# Side-chain edits at the interface of a minibinder and CpxP

The target was the periplasmic repressor CpxP from Planctomycetia: MTTLSKTFVAFGLAAFLSVPVMAQPPGGRGMGMGGGGLSMLLSNKSVQEELKLTEDQAEKAKDLAAKTREKIEKATEGLEGPERGAKMREMAKELDDDAKAAMKDVLKPEQIKRLHQIQHQVQGYMAFTNEEVQKKLELTDAQKDEIKQIGEESREKMREIFQEAQGDREAMMTKMREFRKETLAKVEAKLTDAQKSTWKEMTGEPFEIKMEGRGGR

The starting design was a 67-residue minibinder: SEEEFREAVNEVEKLLNEIYFKINSAPAAIEYKYAVGEFQSFKESRDTELLRLFIQYLKYMIEELDE

Predicted structure:
């Protein structure tokens, strides 16, 4: 099973290649998960249960992850560190497109809709800086400015967390996760009722992703 | 100073690259995505001290991934 665990890691890396630090597209400021991020979510057992994947669908999702890892391994053979990262960034669009096409062949429309809803939920407040999300919500320029202002205020909050929890990893990690939830609530409060309804449709029913046990993977 | 800012940015980029290759779960991938966005915000503000504090948070992420 260690090989499968490494496949998950490589597939997850490929899923996020479109947002490496150095060469991000303009939409990268929103830090969306893209199509590759959907493949990472699909590999999570709690997500599979929420989507009600059949055993056949779950096996096909596993095969997709394995094919993606093989493609990355072949393309990055002999590369290390920054070179490997750069090559994976070059491949990000292709990997995302391949994952989306494969999901369409494996999943029913209802399952794909729910997976996208879960994706928006896990993106949290970062979703509101994504241009496609902003367009779908029809955010006004004033609202975009308010969201930007929340981001500026959030920098001071993060400074406080880093300073107060320095030397205490568990506290810092917990406070950062809480901060991201609080920031989402602040951004959602800036939406009109119509926009909140659209956002509710985009996120669907609340869902909490569960950590997979280390012993099981 | 401009040199200190660039040094902090470079260090964050190195740590984020290391985290990227260590991602082993969907929750870890989600936290990485947040960290990238937060980095862009700190970089746009040109707040060198905040970037230096952020470096410690990123090191904690790496420690968590190594467990």
């Amino acid at each position: 099973m260690t090989t499968l665990s490494k496949t998950f890691v490589a597939f997850g890396l490929a899923a996020f290649l479109s947002v490496p630090v150095m060469a991000q597209p303009p939409g990268g400021r929103g830090m969306g998960m893209g199509g590759g991020g959907l493949s990472m979510l699909l590999s999570n057992k709690s997500v599979q249960e929420e989507l009600k994947l059949t055993e056949d669908q779950a096996e096909k999702a596993k095969d997709l992850a394995a094919k993606t890892r093989e493609k990355i391994e072949k393309a990055t053979e002999g590369l290390e560190g920054p070179e490997r990262g750069a090559k994976m960034r070059e491949m990000a669009k292709e990997l995302d497109d391949d994952a989306k096409a494969a999901m369409k062949d494996v999943l029913k429309p209802e399952q794909i809709k729910r997976l996208h809803q879960i994706q928006h939920q896990v993106q949290g407040y970062m979703a509101f800086t994504n241009e496609e999300v902003q367009k779908k919500l029809e955010l006004t320029d004033a609202q975009k400015d308010e969201i930007k202002q929340i981001g500026e205020e959030s920098r001071e909050k993060m400074r406080e967390i880093f300073q107060e929890a320095q030397g205490d990893r568990e506290a810092m990690m917990t406070k950062m996760r809480e901060f991201r939830k609080e920031t989402l609530a602040k951004v959602e409060a800036k939406l009109t009722d119509a926009q909140k309804s659209t956002w509710k449709e985009m996120t669907g029913e609340p869902f909490e992703i569960k950590m997979e046990g280390r012993g099981g993977r | 100073s401009e040199e200190e800012f660039r040094e902090a940015v470079n260090e964050v980029e190195k740590l984020l690259n290391e985290i990227y290759f260590k991602i082993n779960s969907a929750p870890a991938a989600i936290e990485y995505k947040y960290a990238v966005g937060e980095f862009q915000s700190f970089k746009e503000s040109r707040d060198t001290e905040l970037l230096r504090l952020f470096i410690q948070y990123l090191k904690y992420m790496i420690e968590e991934l190594d467990e």

All structures were computed, as was each verdict on whether an edit strengthened, weakened or maintained binding; nothing was measured.

The site was largely helical. Binder helix 1 lay against target R84 and M88, helix 2 ran from target M40 past Y125 and R180 to R155, and helix 3 covered target F162, R169 and nearby methionines. Each round edited the parent sequence, meaning the best binder so far, and was compared with it.

## Helix 2 and its surroundings

Round 1 tested E38R+S45A+D47R. Binder E38 had formed a hydrogen bond with target Y125 and a salt bridge with R180, S45 had touched target R155, and D47 had paired with target R159. The variant ranked far lower. It had no reliable pose, plausibly because two new arginines faced target arginines that acids had previously complemented.

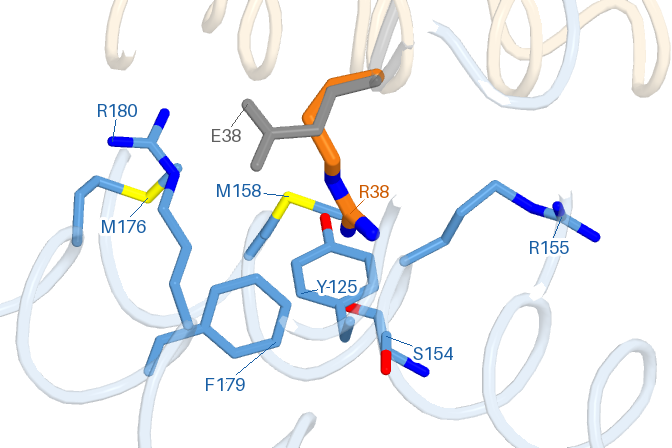
E38R overlaid on the parent pose near target Y125 and R180, with the old side chain gray, the new one orange and target residues blue. In every panel, a dashed line is a polar contact in that particular model; the text follows the consensus of the predictions, so the two can differ.

Round 2, G37S+E38Y, replaced the same glutamate and a glycine that had grazed target M31 and M126. The modelled interaction became much weaker. No dependable placement emerged. Tyrosine could not preserve the salt bridge to target R180, a likely cost, although serine may also have crowded the interface.

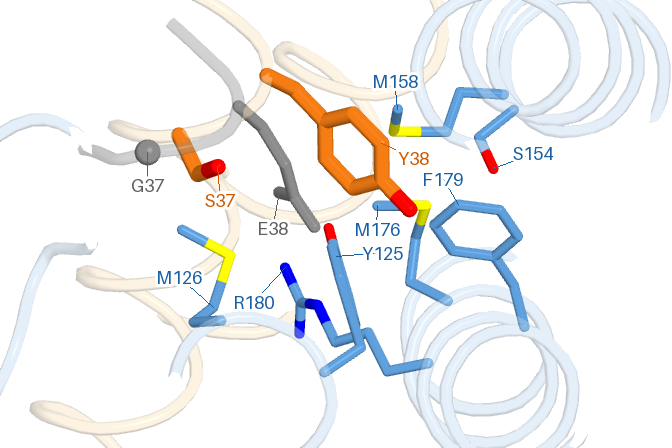
G37S+E38Y overlaid on the parent pose near target Y125, M126 and R180.

Round 3 combined A26Y+Q40I+L50Y. Binder A26 and Q40 had only brushed target M40 and M31, respectively, whereas L50 had rested against target R155, R159 and F162. This design was far less likely to bind, by the model. Its pose was uncertain; either tyrosine may have been too bulky for its position.

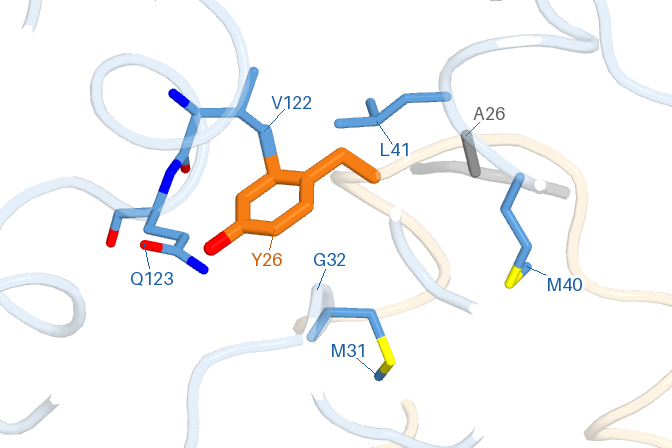
A26Y with target M40, L41 and V122.

In round 4, A29R+V36L changed an alanine lying against target M40 and a valine marginally touching target V21 and M31. The pair was predicted to be harmless but brought no gain, and the parent sequence stayed. In a shifted pose, binder R29 still met target M40, perhaps through its aliphatic stem, while L36 had no consistent partner.

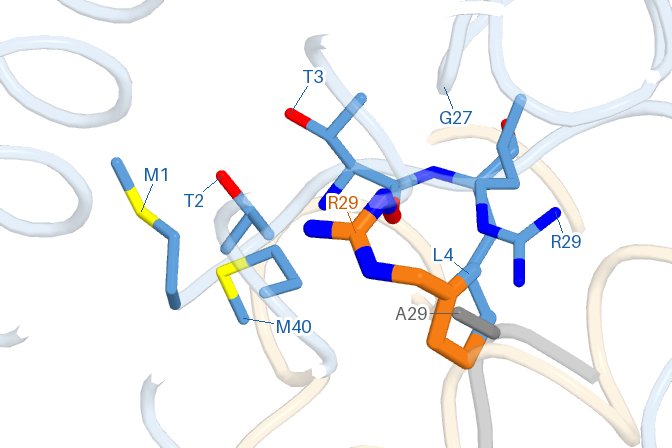
A29R with target G27, R29 and M40.

Round 5 introduced S25Y+A29F at two positions facing target M40, which the serine had only skimmed. The variant was expected to be a stronger binder and became the parent sequence. Binder F29 lay against target M40 and Y25 grazed target E212, while the pose moved and binder Y34 lost its hydrogen bond to the target Q123 backbone. An aromatic ring against methionine was a plausible source of the gain, though neither edit was tested alone.

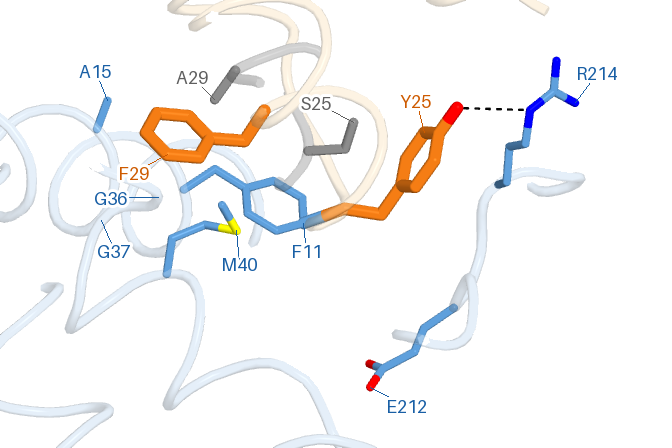
S25Y+A29F with target G36, G37, M40 and E212.

Round 6 applied A26M+E31Y. Binder A26 now touched target N44, and E31 formed a salt bridge with target R177. The edits were predicted to be very harmful. The binder could not be placed reliably, which may have reflected the lost charge pair or, as in round 3, added bulk at position 26.

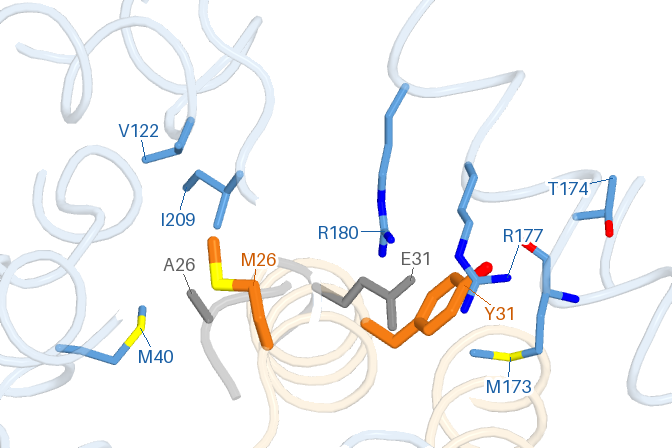
A26M+E31Y overlaid on the parent pose near target M40, R177 and R180.

## The flanking contacts of helices 1 and 3

Round 7 tested E13D+L50F+Y57S. Binder E13 had paired with target R89, and L50 had contacted target R155, R159 and F162. Binder Y57 had nestled among target F162, M172, M173 and M176 while hydrogen bonding to R180. The design ranked far below the parent sequence. No trustworthy pose remained; removing the well-surrounded tyrosine ring was a likely cause, but could not be separated from the other edits.

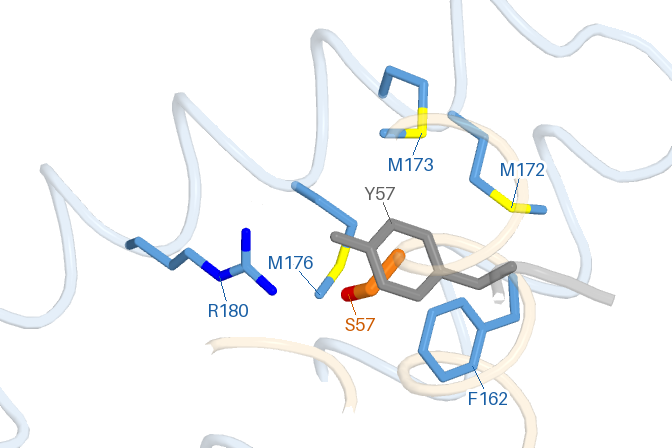
Y57S overlaid on the parent pose near target F162, M172, M173, M176 and R180.

Round 8, E13D+K22F, again shortened the partner of target R89 and also replaced a lysine with no regular target contact. The modelled interaction weakened. Binder D13 merely brushed target G81, and F22 target R214. Aspartate was probably too short to hold the salt bridge, and new packing by binder I23 and F29 in the shifted pose apparently did not compensate.

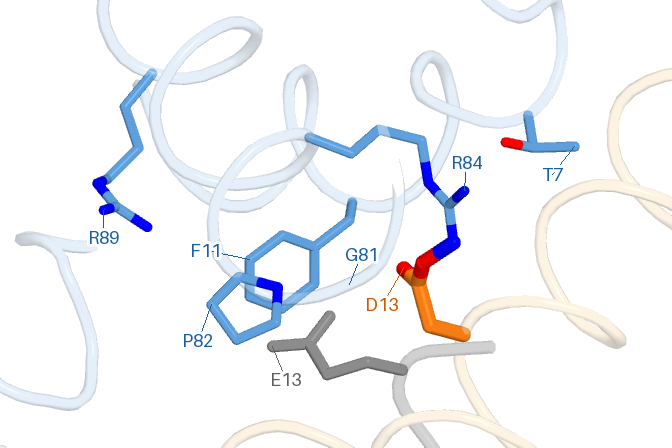
E13D with target G81, P82, R84 and R89.

Round 9 made N17E+L53P. Binder N17 had hydrogen bonded to the backbone of target G81, and L53 had lain against target F162 and Q163. A weaker binder was predicted. Binder E17 only grazed target P26, P53 retained just target F162, and binder F42 lost its contact with that ring. Both the missing hydrogen bond and proline's tendency to distort helices could have contributed.

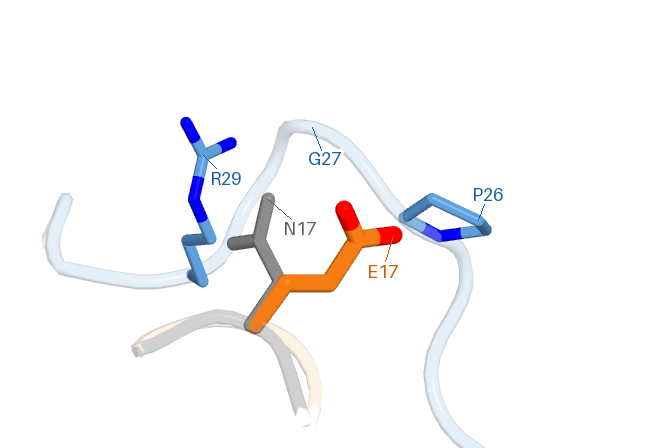
N17E near target P26, G27 and R29, with the parent binder overlaid on the new pose.

Round 10, E63S+E67D, altered two C-terminal glutamates, each salt bridged to target R169. The ranking was essentially unchanged, and the edits were not kept. Binder D67 preserved its bridge and S63 hydrogen bonded to the same arginine, suggesting that this edge accepted different polar partners.

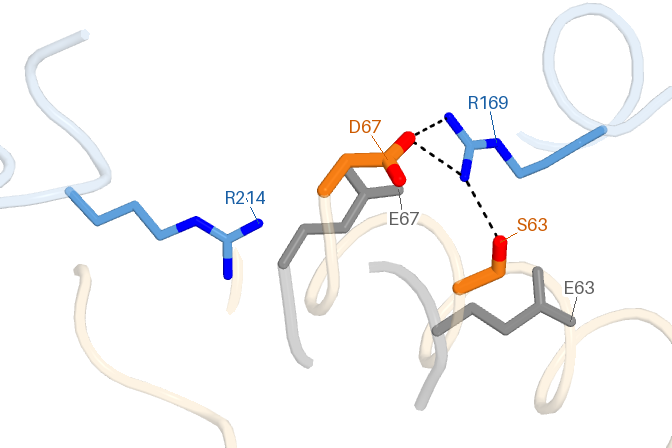
E63S+E67D with target R169 and R214.

Round 11 combined F29L+F54V+E63Q, at residues that had contacted target M40, F162 and R169, respectively. By the model, binding became much less likely. Binder L29 only skimmed target L41, V54 still reached target F162, and Q63 touched target R169 without a salt bridge. Since round 10 had tolerated losing that bridge, shrinking one or both phenylalanines was the likelier explanation.

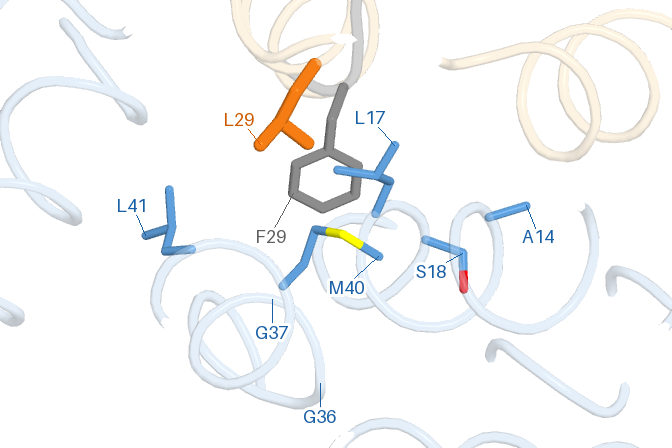
F29L with target G36, G37, M40 and L41.

## The loops and adjoining helical faces

Round 12 introduced Y25S+Q40L+S45A. Binder Y25 had grazed target E212, Q40 had rested on target R29, and S45 on target R155. The variant ranked higher and became the parent sequence. With the pose adjusted, the restored S25 met target M211, L40 lay against target R89, and A45 kept the contact with target R155. Leucine and alanine both favor helices and may have suited the arginines' aliphatic stems. The result also suggested that Y25 had been dispensable in round 5, and that S45A had not driven the loss in round 1.

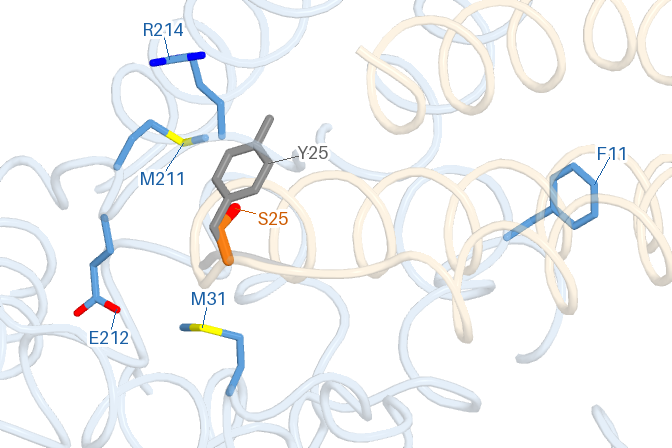
Y25S with target M211, E212 and R214.

In round 13, Y20F+P27M changed a tyrosine against target M88 and a proline against target I209 and M211. The combination was predicted to be harmful. Both replacements kept those partners and F20 added target L17, but the binder moved and its E13 lost the salt bridge to target R89. The local contacts did not explain the decline; the wider shift may have.

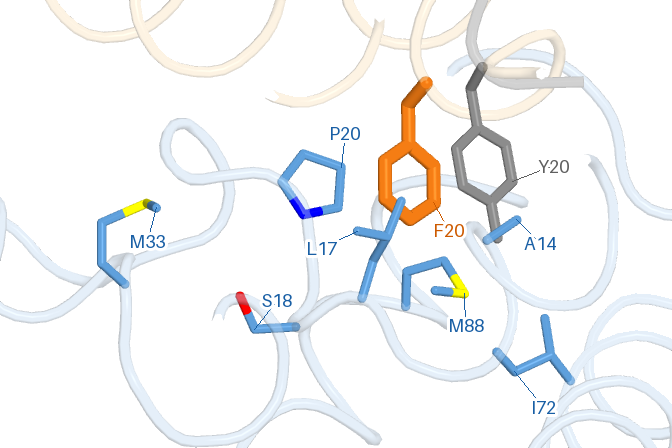
Y20F with target L17, I72 and M88.

Round 14 tested E44F+D47A+E64L. Binder E44 had scarcely reached target F11 and A15, D47 had paired with target R159, and E64 had bridged to target R177 while touching M173. The modelled interaction was far weaker. There was no reliable pose, conceivably because removing three acids spoiled the charge match with an arginine-rich surface.

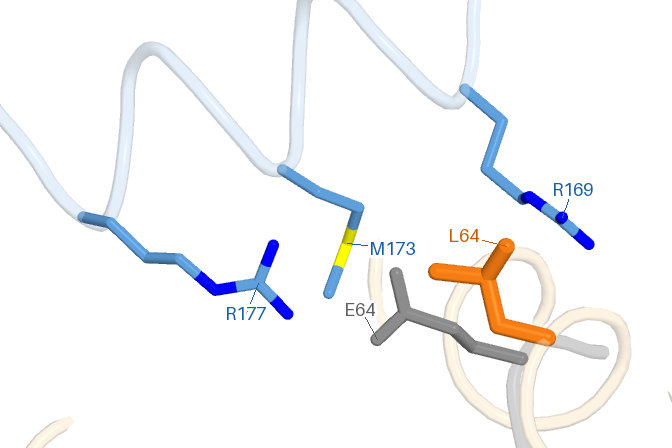
E64L overlaid on the parent pose near target R169, M173 and R177.

Round 15 applied E13Y+D47E+L50V. The two acids had paired with target R89 and R159, respectively, and L50 had sat among target R155, R159 and F162. The variant was expected to be a much weaker binder. Its placement was unresolved. Position 47 kept its charge, so the lost acid at 13 or the shorter, branched valine seemed likelier causes, though glutamate's extra length could also have mattered.

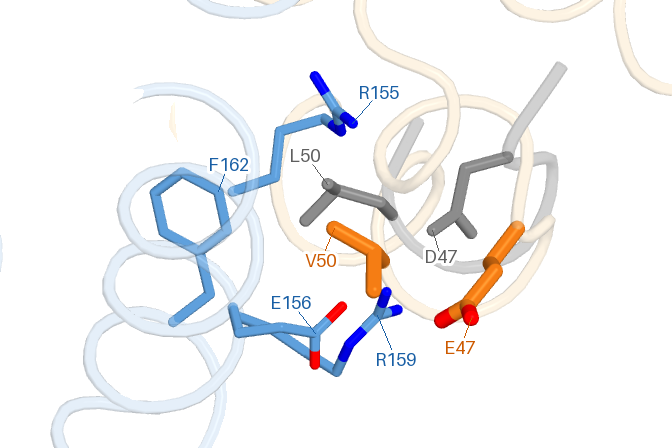
D47E+L50V overlaid on the parent pose near target R155, E156, R159 and F162.

## The surfaces around target R84, F162 and R169

Round 16 made F21D+K33M. Binder F21 had leaned on target R84, and K33 had just brushed target V21. The edits were predicted to be helpful and entered the parent sequence. Binder D21 formed a salt bridge with target R84, while M33 lightly touched target M126. As the pose shifted, binder Y34 gained a hydrogen bond to the target V122 backbone and E38 lost its bond to target Y125. The new charge pair was the simplest explanation, although it was not isolated.

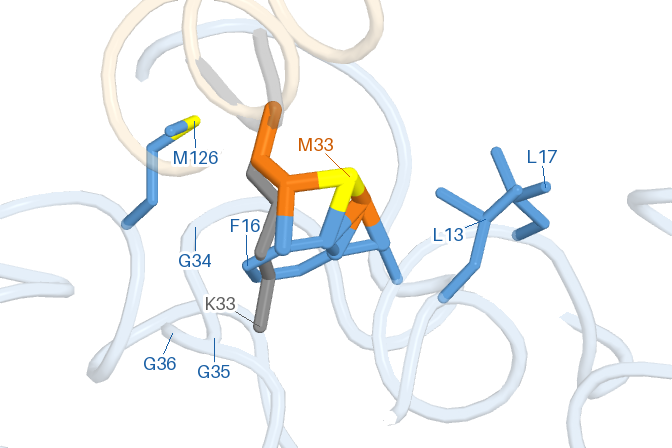
K33M with target G35, G36 and M126.

Round 17, I23V+F54R, replaced an isoleucine grazing target M40 and a phenylalanine against target F162. The design ranked lower. Binder V23 remained peripheral, while R54 still touched target F162 but brought positive charge near target R180, and binder E31 lost its bridge to target R177. Repulsion between the arginines was a plausible cause.

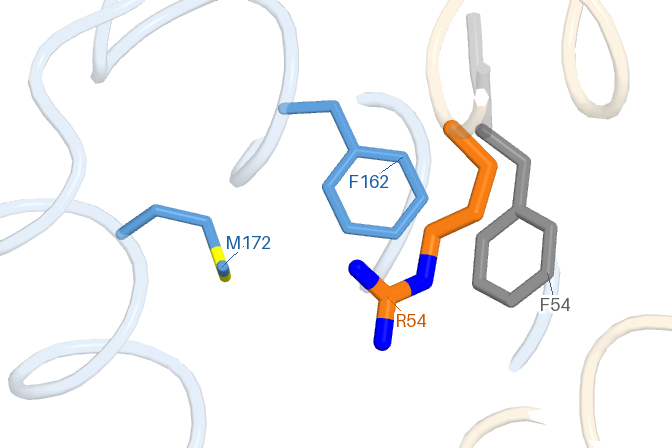
F54R with target F162 and M172.

Round 18 tested K14R+Y60N. Binder K14 had no lasting target contact, whereas Y60 had spanned target G167, D168, R169 and M172 and hydrogen bonded to the G167 backbone. The modelled interaction stayed about level, so the parent sequence was retained. Binder R14 also lacked a partner, and N60 kept only target R169. The contacts did not explain why so much lost packing was tolerated.

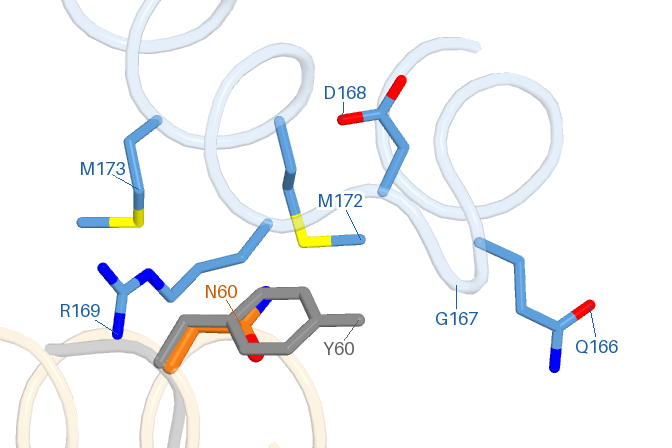
Y60N with target G167, D168, R169 and M172.

## The whole interface

The best design came from round 16, carried F21D+A29F+K33M+Q40L+S45A, and ranked far above the start with a confidently predicted interface: SEEEFREAVNEVEKLLNEIYDKINSAPAFIEYMYAVGEFLSFKEARDTELLRLFIQYLKYMIEELDE

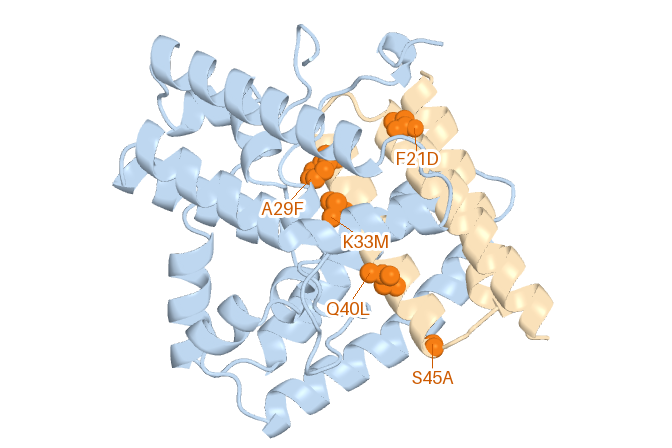
The final complex, with the target pale blue, the binder pale orange and side chains that differ from the start as orange spheres.

The predictions favored acidic binder residues opposite the target's arginines: E13 at target R89, D21 at R84, E31 and E64 at R177, E38 at R180, and D47 at R159. They also favored a hydrophobic set, with binder F29 on target M40, Y34 on target Y125 and M126, and binder F42, L50, L53, F54 and Y57 around target F162. Binder M33, L40 and A45 accompanied gains, while positions 60, 63 and 67 tolerated the smaller polar residues tried.

Because edits came in groups, the preferences at single positions remained inferences. On that basis, the predictions argued against removing the central acids, shortening E13, placing arginine at 38, 47 or 54, enlarging A26, replacing L50, shrinking the rings at 29, 54 or 57, and putting proline within helix 3.